Minibinder design against a rhodanese domain-containing protein

The target is a rhodanese domain-containing protein from Pseudomonadota, possibly one domain of it. Its site combines a tryptophan-bearing N-terminal stretch with a patch of small hydrophobic and charged residues.

Target sequence: MLKRTWMKWAAVAALALGASLPALAADTPATLTGVKVVSADEVKKMLDAGVPVIDTRVAAEYAEKTIKGAKSVPYREKSSKDVKFDASLDQFDLSKLPSDKAAPLVFFCNAGECWKSYKASVAAQKAGYTKINWFRGGFPEWSAKGLPTQ

Starting binder, 85 residues: QPPNLAAMSPAERERELEELYAEAQEFMAEYKADPDEYLEYQANKLRYTPDPEVAADIRIYLEFLQRRFAEERASGGGGGHGRRQ

Folding the sequences together gives this model.
């Protein structure tokens, strides 16, 4: 059993960084054409109905705590946080998604400032998935509502 | 309980940070995370923690990590990144 002290502590010198507040990193848009934006309660119903729920955060976040029943498929983001992002800079293993592209699935990451689930939704859409649900509120919304985690 | 890195003497702080770094390397190896992903993991903890003492420690640790990762990249870089010939 590993020590998970990072859940309680460990810091950034924002230092300097105070000045580097991230470029005012833009939040994700509230919508994505062709993709349904869903709430935590809708995700809970879909999860209970057997719809795959995919955590696109870094693997360490998934391992620490995630939505109960979620599968880890990290979106490894190197592109800018912009709707015109260059997906060729990123890595996302589409082979880990369900093979039935007509079946529904759900993507999430952290809250609205996390682009990983937005970009995963775009990638899946381009790959031919037709029933994509985007849980934009992500793990923070799920956790704040006290919904089941693992 | 956060270790309260800011309250430590410089020598104590450095020892604690190196111990945390060893744990970070084990964690990254276990989860196949690169340094950028580990930094993101810690930055997200900072973003979502309500505890100002935890936030203060995370800030110190991230500054250390950025420096330490840069040092390792420079000393271990055989492939040409970091090399300007």
């Amino acid at each position: 059993m590993l020590k998970r002290t990072w859940m309680k502590w460990a810091a950034v010198a924002a230092l300097a960084l105070g000045a580097s507040l991230p470029a005012l990193a833009a939040d994700t848009p509230a919508t994505l054409t062709g993709v349904k934006v869903v709430s935590a309660d809708e995700v809970k119903k879909m999860l209970d109905a057997g719809v795959p729920v995919i955590d696109t955060r870094v693997a360490a976040e998934y391992a620490e705590k995630t939505i109960k029943g979620a599968k880890s498929v990290p979106y490894r983001e190197k592109s800018s946080k912009d709707v015109k992002f260059d997906a060729s800079l990123d890595q996302f293993d589409l082979s880990k998604l369900p093979s039935d592209k007509a079946a529904p699935l759900v993507f999430f990451c952290n809250a609205g400032e996390c682009w990983k689930s937005y970009k995963a939704s775009v990638a899946a859409q381009k790959a031919g998935y037709t029933k994509i649900n985007w849980f934009r509120g992500g793990f923070p919304e799920w956790s704040a509502k006290g919904l089941p985690t693992q | 309980q956060p270790p309260n890195l800011a309250a430590m003497s410089p020598a104590e702080r450095e020892r604690e940070l190196e111990e945390l770094y060893a744990e970070a390397q084990e964690f990254m190896a276990e989860y196949k995370a690169d340094p950028d992903e580990y930094l993101e993991y810690q930055a997200n903890k900072l973003r979502y923690t309500p505890d100002p003492e935890v936030a203060a420690d995370i800030r110190i640790y991230l500054e250390f990590l950025q420096r330490r990762f840069a040092e390792e990249r420079a000393s271990g870089g055989g492939g040409g990144h970091g090399r300007r010939q």

At the start, binder helix 2 lies against target V58, A60, E61 and E64 and reaches target R76, E113 and K116. Helix 1 meets target W6, while helix 3 and the binder's N-terminal loop meet target W9.

All structures and binding outcomes here are computed rather than measured. Each mutant is built on, and compared with, the best design so far, called the incumbent. Residues are the binder's unless marked as the target's.

1. The first mutant combines D34W, E37Q and I58M. Loop residue D34 forms salt bridges with target R76 and K78, E37 in helix 2 pairs with target R76, and I58 in helix 3 touches target W9. Affinity probably sinks far below the starting design's. No reliable pose emerges, perhaps because two acids facing a basic patch are gone.

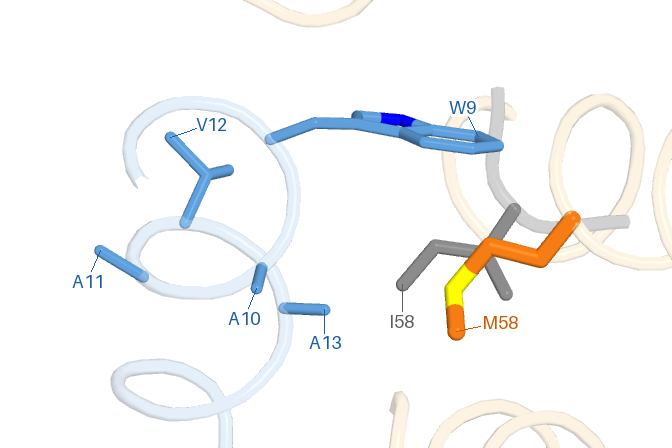
I58M near target W9, A10 and A11, with the old side chain gray, the new one orange and target residues blue. Dashes in these pictures mark polar contacts in a single prediction; the text follows the consensus of the predictions, so the two can differ.

2. Three swaps are made: P3L, Y31L and P50T. Loop residue P3 touches target W9, Y31 in helix 1 rests on target A59 and A63, and P50 has no lasting contact. The predicted outcome is an improvement, making this the incumbent. In a shifted pose, L3 covers target K8 and W9, L31 meets target A60, and Q1 gains a backbone hydrogen bond with target K8. These gains may outweigh D34's lost bridge to target R76.

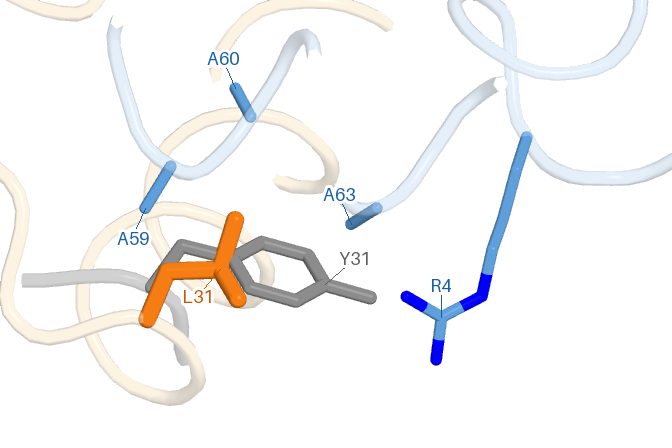
Y31L beside target A59, A60 and A63.

3. Next come F27I, E53D and G80D. Only F27, in helix 1, has steady contacts, with target W6 and A60. The swaps are predicted to yield a tighter binder and are carried forward. I27 keeps target W6, the pose shifts, and K45 gains a salt bridge to target E64, while L20 leaves target T5. A less bulky hydrophobe may let the helices settle, though no swap is tested alone.

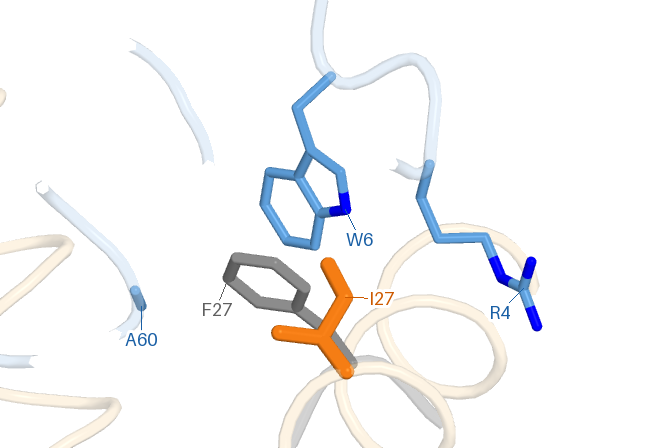
F27I with target R4, W6 and A60.

4. This mutant carries E23R, E37R and R84K. E23 in helix 1 grazes target T5 and W6, E37 pairs with target R76, and R84 is free in the tail. The model suggests affinity ends up far lower than before. The binder cannot be placed with confidence. Repulsion between R37 and target R76 is a plausible cause.

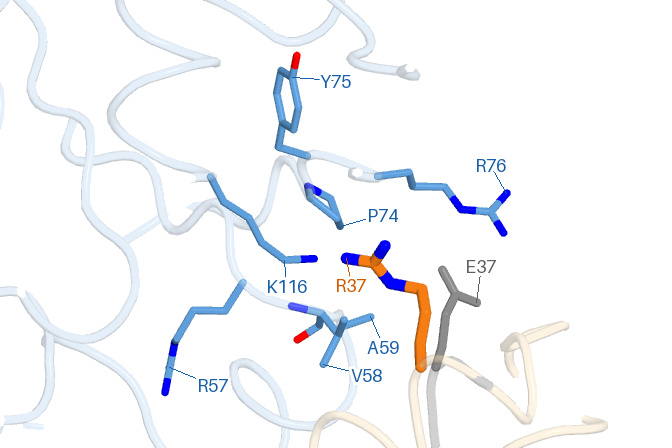
E37R laid onto the earlier design's pose, near target V58, R76 and K116.

5. Here E37R comes with L5R and L20S. E37 bridges to target R76, L20 in helix 1 touches target W9, and L5 has no steady partner. Modeling suggests the binder loses much of its affinity. Again no dependable pose forms, which points to the shared charge reversal, although serine also offers the tryptophan less surface than leucine.

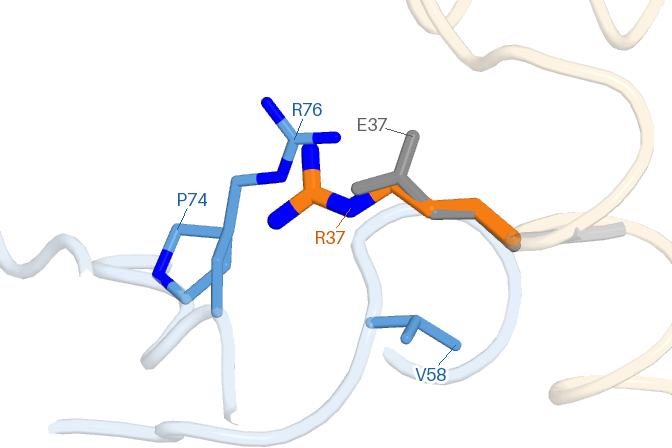
E37R overlaid on the earlier pose, with target V58, P74 and R76.

6. The swaps are I27V, Y48M and V54F. I27 touches target W6, and V54 in helix 3 touches target W9. Y48 in helix 2 lies against target N110 and P140 and hydrogen-bonds to target E113. Affinity probably falls far below the incumbent's. F54 keeps its contact, V27 only brushes target W6, and M48 retains just target N110. Losing tyrosine's ring and hydroxyl is likely costly.

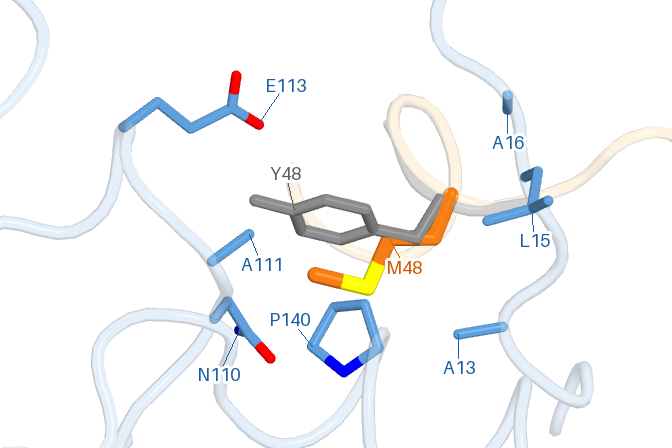
Y48M among target N110, A111, E113 and P140.

7. Helix 2 receives Y41W, K45Y and R47N. Y41 covers target A60 and E61 and hydrogen-bonds to target E64, while K45 and R47 pair with target E64 and E113 respectively. The computed outcome is a steep decline. There is no trustworthy pose, but removing two positive charges opposite acidic residues probably contributes.

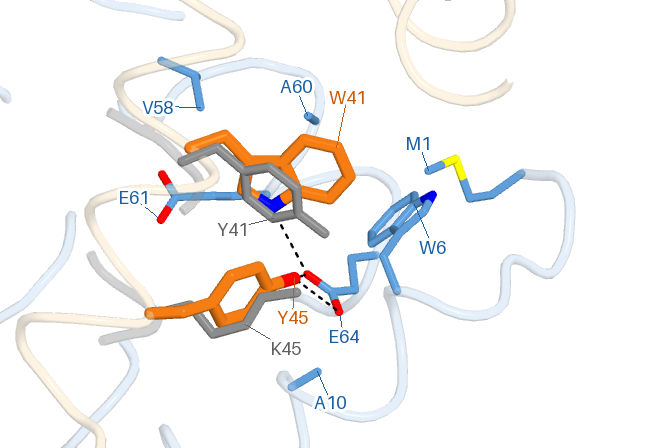
Y41W and K45Y with target W6, A60, E61 and E64.

8. I27Q, Y61H and G82Y come together. I27 touches target W6, Y61 in helix 3 touches target W9, and G82 has no regular contact. They are expected to yield a looser binder. The pose is different, and none of the new residues holds a contact. The tryptophans may prefer more hydrophobic partners than glutamine and histidine.

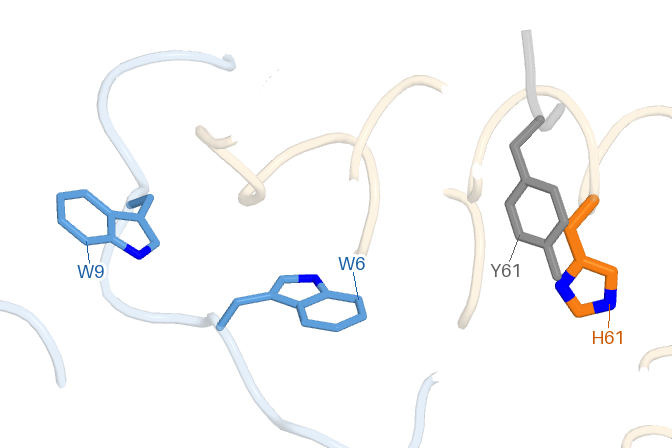
Y61H with target W6 and W9.

9. This mutant has L31Y, E40D and T49E. L31 sits on target A59 and A60, E40 in helix 2 touches target V58 and pairs with target K116, and loop residue T49 is unengaged. The model puts affinity far lower than before. Y31 adds target A63. D40 keeps the bridge but lies near the like charge of target E61, against which N44 stops packing. The shorter acid may be poorly placed.

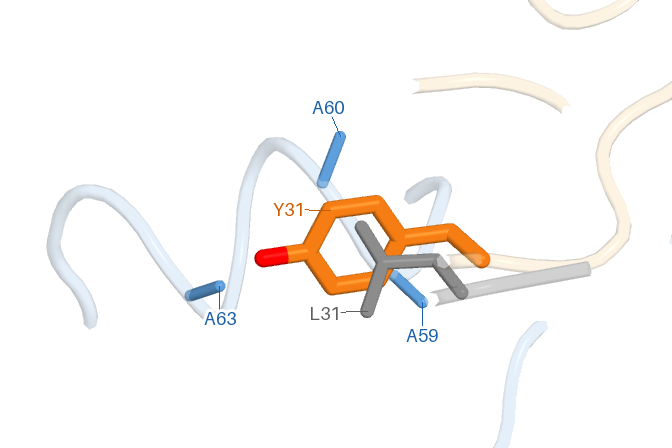
L31Y next to target A59, A60 and A63.

10. The swaps are L3M, E26K, Y38Q and E40D. L3 touches target K8 and W9, E40 engages target V58 and K116, and the other two lack steady contacts. Modeling suggests a large loss of affinity. In a different pose, M3 holds no contact, and D40 keeps its bridge but leaves target V58. E40D is again a suspect, though it is not isolated.

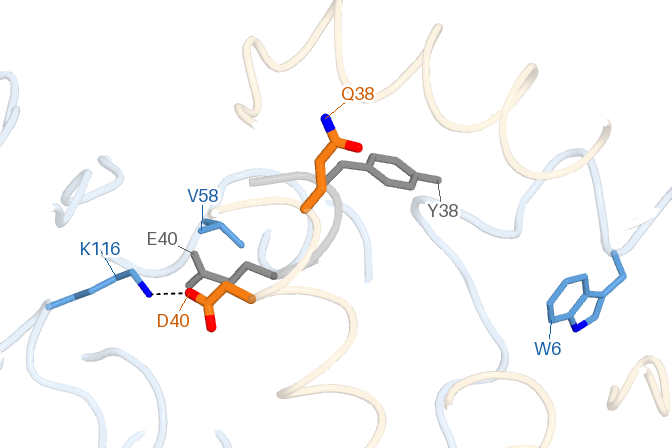
E40D and Y38Q with target W6, V58 and K116.

11. Next are L3E, E23F and K45L. L3 lies on target K8 and W9, E23 grazes target T5 and W6, and K45 pairs with target E64. Affinity probably drops far below the incumbent's. E3 and F23 find no lasting partners, L45 only skims target E64, and V54 leaves target W9. The lost salt bridge may explain part of the drop.

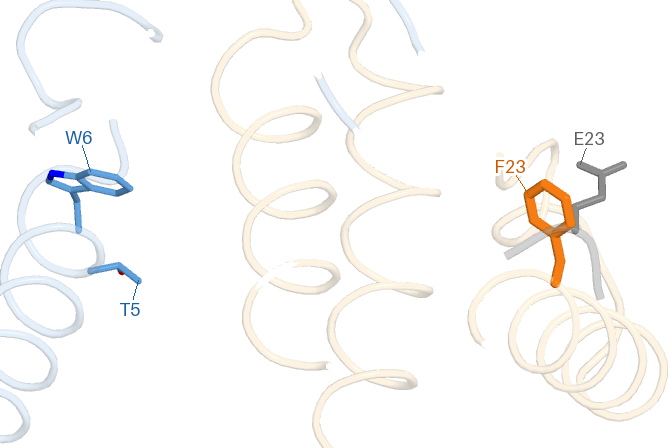
E23F near target T5 and W6.

12. The binder receives L3F, L20F and E26K. L3 touches target K8 and W9, L20 touches target W9, and E26 in helix 1 has no steady partner. The predicted outcome is essentially no change, and the incumbent stays. The binder sits differently, with none of the three in steady contact. The contacts do not explain this tolerance.

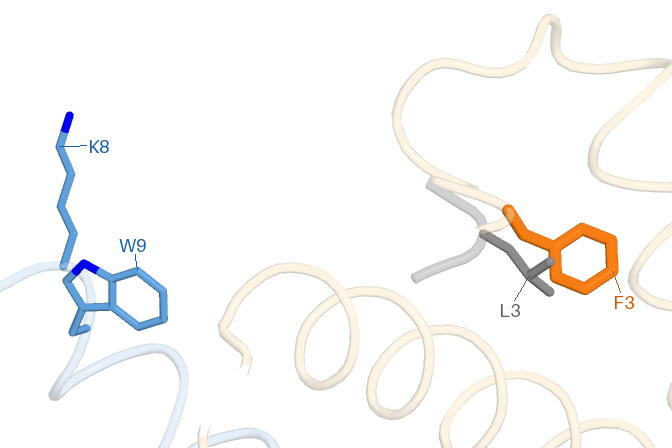
L3F with target K8 and W9.

13. This mutant combines L5R, E37S and Y61M. L5 is unengaged, E37 pairs with target R76, and Y61 rests on target W9. The swaps are predicted to yield a looser binder. M61 reaches target W9, A14 and L15, but S37 merely brushes target V58, and V54 leaves target W9. The added packing apparently cannot make up for the missing bridge.

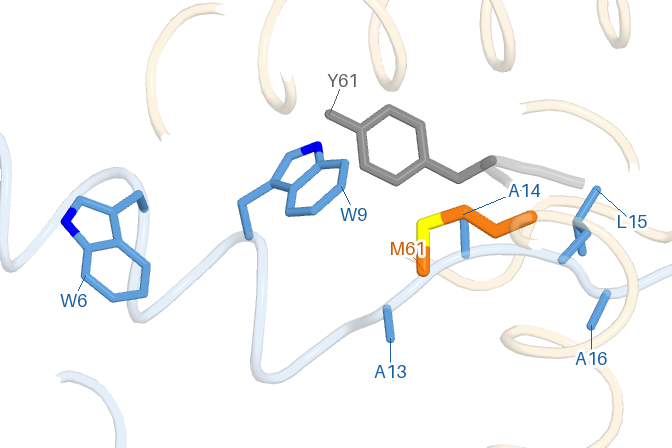
Y61M among target W9, A14 and L15.

14. The swaps are L31Q, Y48E and T49G. L31 covers target A59 and A60, Y48 engages target N110, E113 and P140, and T49 has no fixed partner. The model suggests far lower affinity. Q31 keeps only target A59, E48 and G49 just graze target L15, and E40 leaves target V58. An acid likely makes a poor substitute for tyrosine beside target E113.

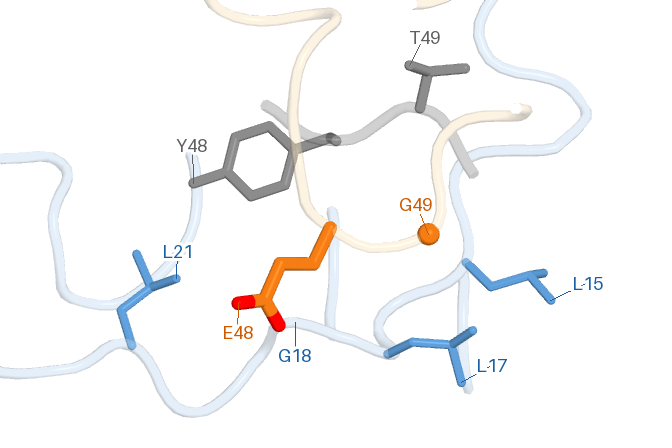
Y48E and T49G near target L15, L17 and G18, with the old binder laid onto the new pose.

15. T49L, D57L and R83D are made together. Only D57, in helix 3, has a steady contact, with target W9. Modeling suggests the binder loses a great deal of affinity. Its placement becomes uncertain, and the old contacts do not account for so large an effect.

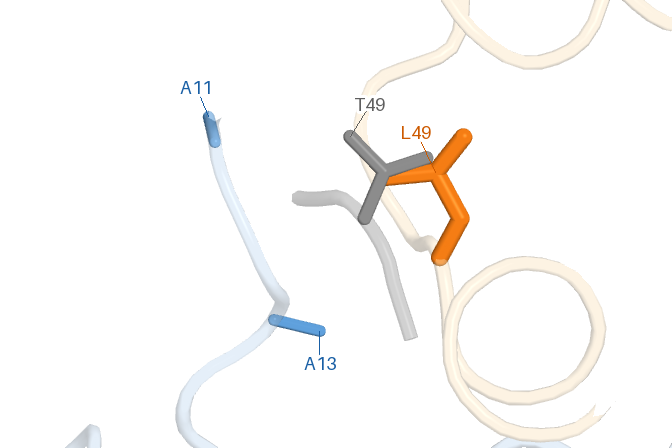
T49L superimposed on the earlier pose, near target A11 and A13.

16. Helix 1 takes E16D, E26Q and I27N. E16 pairs with target K8, E26 is unengaged, and I27 touches target W6. Affinity probably sinks below the incumbent's. D16 loses the bridge, and Q26 and N27 only brush target K3, though T50 gains target A16. A shorter acid and a polar residue at 27 could each loosen this helix's hold.

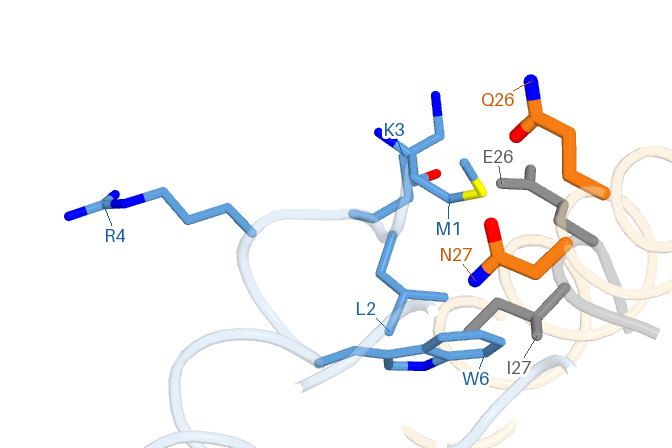
I27N and E26Q with target K3, R4 and W6.

17. Four swaps are made: Q1S, Q42M, Y61F and G82R. Q1 shares a backbone hydrogen bond with target K8, Q42 in helix 2 grazes target W9, Y61 rests on that tryptophan, and G82 is free. The predicted outcome is an improvement, giving a new incumbent. S1 keeps the bond, M42 and F61 both lie against target W9, and R82 stays free. As the pose shifts, E23 and I27 meet target K3, and Y41 hydrogen-bonds to target W6. Fuller hydrophobic cover of target W9 may help, but no single swap can take the credit.

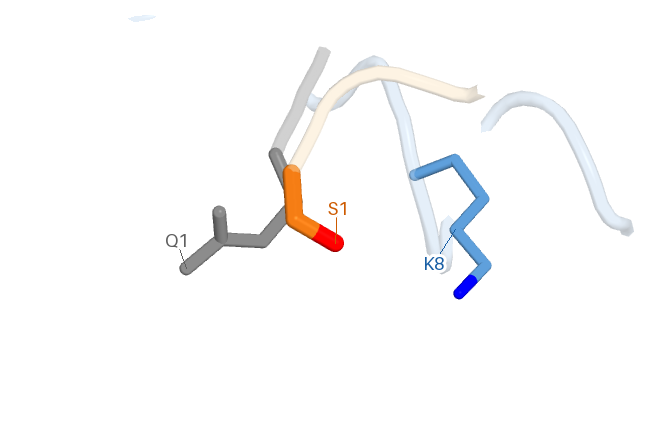
Q1S beside target K8.

18. This mutant carries E23H, Y41R and N44H. E23 hydrogen-bonds to target R4 and T5, Y41 to target W6 and E64, and N44 in helix 2 to target E61. The swaps are expected to yield a much looser binder. No reliable pose results, plausibly because several hydrogen bonds that depend on side-chain geometry are disturbed at once.

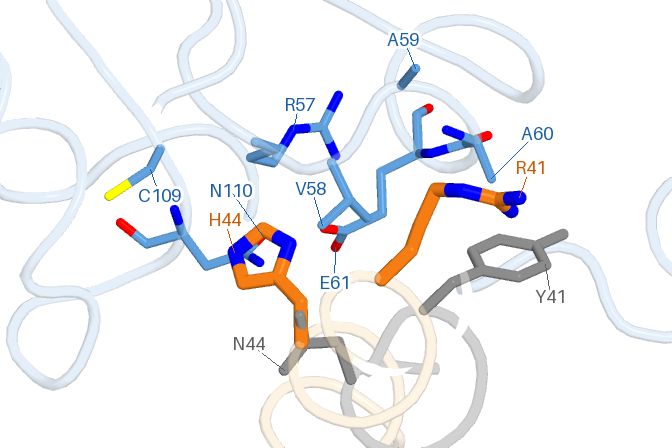
Y41R and N44H laid onto the earlier pose, near target V58, A60 and E61.

19. The swaps are E37D, Y48T and F61Q. E37 engages target V58 and R76, Y48 meets target N110, A111, E113 and P140, and F61 touches target W9. The model leaves affinity far lower than before. D37 keeps its bridge, but T48 and Q61 hold no contacts, and S1 and L3 let go too. Removing both aromatic rings is the likely cause.

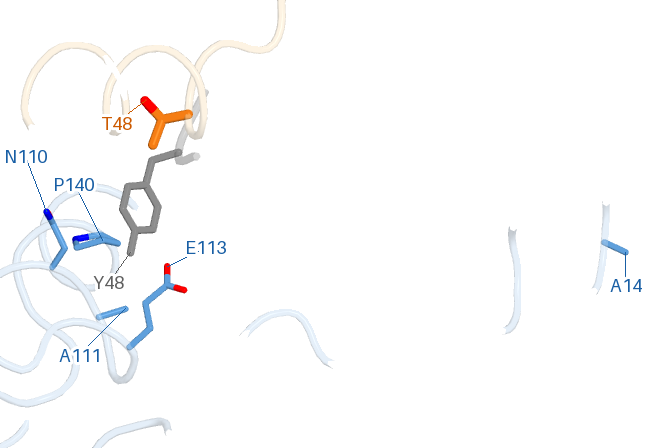
Y48T with target N110, A111, E113 and P140.

The best design overall is mutant 17, predicted to bind far better than the start. It carries Q1S, P3L, F27I, Y31L, Q42M, P50T, E53D, Y61F, G80D and G82R.

Final sequence: SPLNLAAMSPAERERELEELYAEAQEIMAELKADPDEYLEYMANKLRYTTDPDVAADIRIFLEFLQRRFAEERASGGGGDHRRRQ

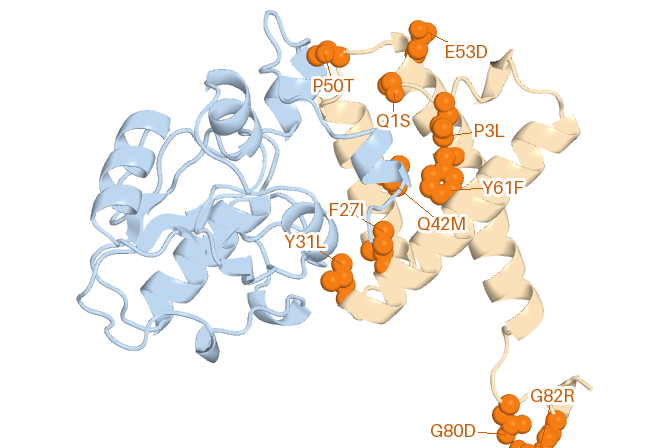
The whole final complex, with the target pale blue, the binder pale orange and side chains that differ from the start as orange spheres.

The predictions favor a helix 2 that complements the target's charges: glutamates at 37 and 40 for target R76 and K116, and basic residues at 45 and 47 for target E64 and E113. They also favor keeping Y41 and N44 to hydrogen-bond with target E64 and E61, and Y48, whose ring and hydroxyl suit the patch around target N110, E113 and P140.

Around target W9 they favor a largely hydrophobic cluster that includes M42, V54, I58 and F61, with D57 alongside. L3 and L20 join it but appear more replaceable. On helix 1, the favored design has medium-sized aliphatic residues at 27 and 31, and glutamates facing target K3 and R4.

Because swaps always come in groups, these preferences are inferences. On that footing, the predictions argue against reversing or removing the charge at 37, shortening E40, neutralizing K45, replacing either tyrosine at 41 or 48, and putting polar residues such as glutamine at 27 or 61.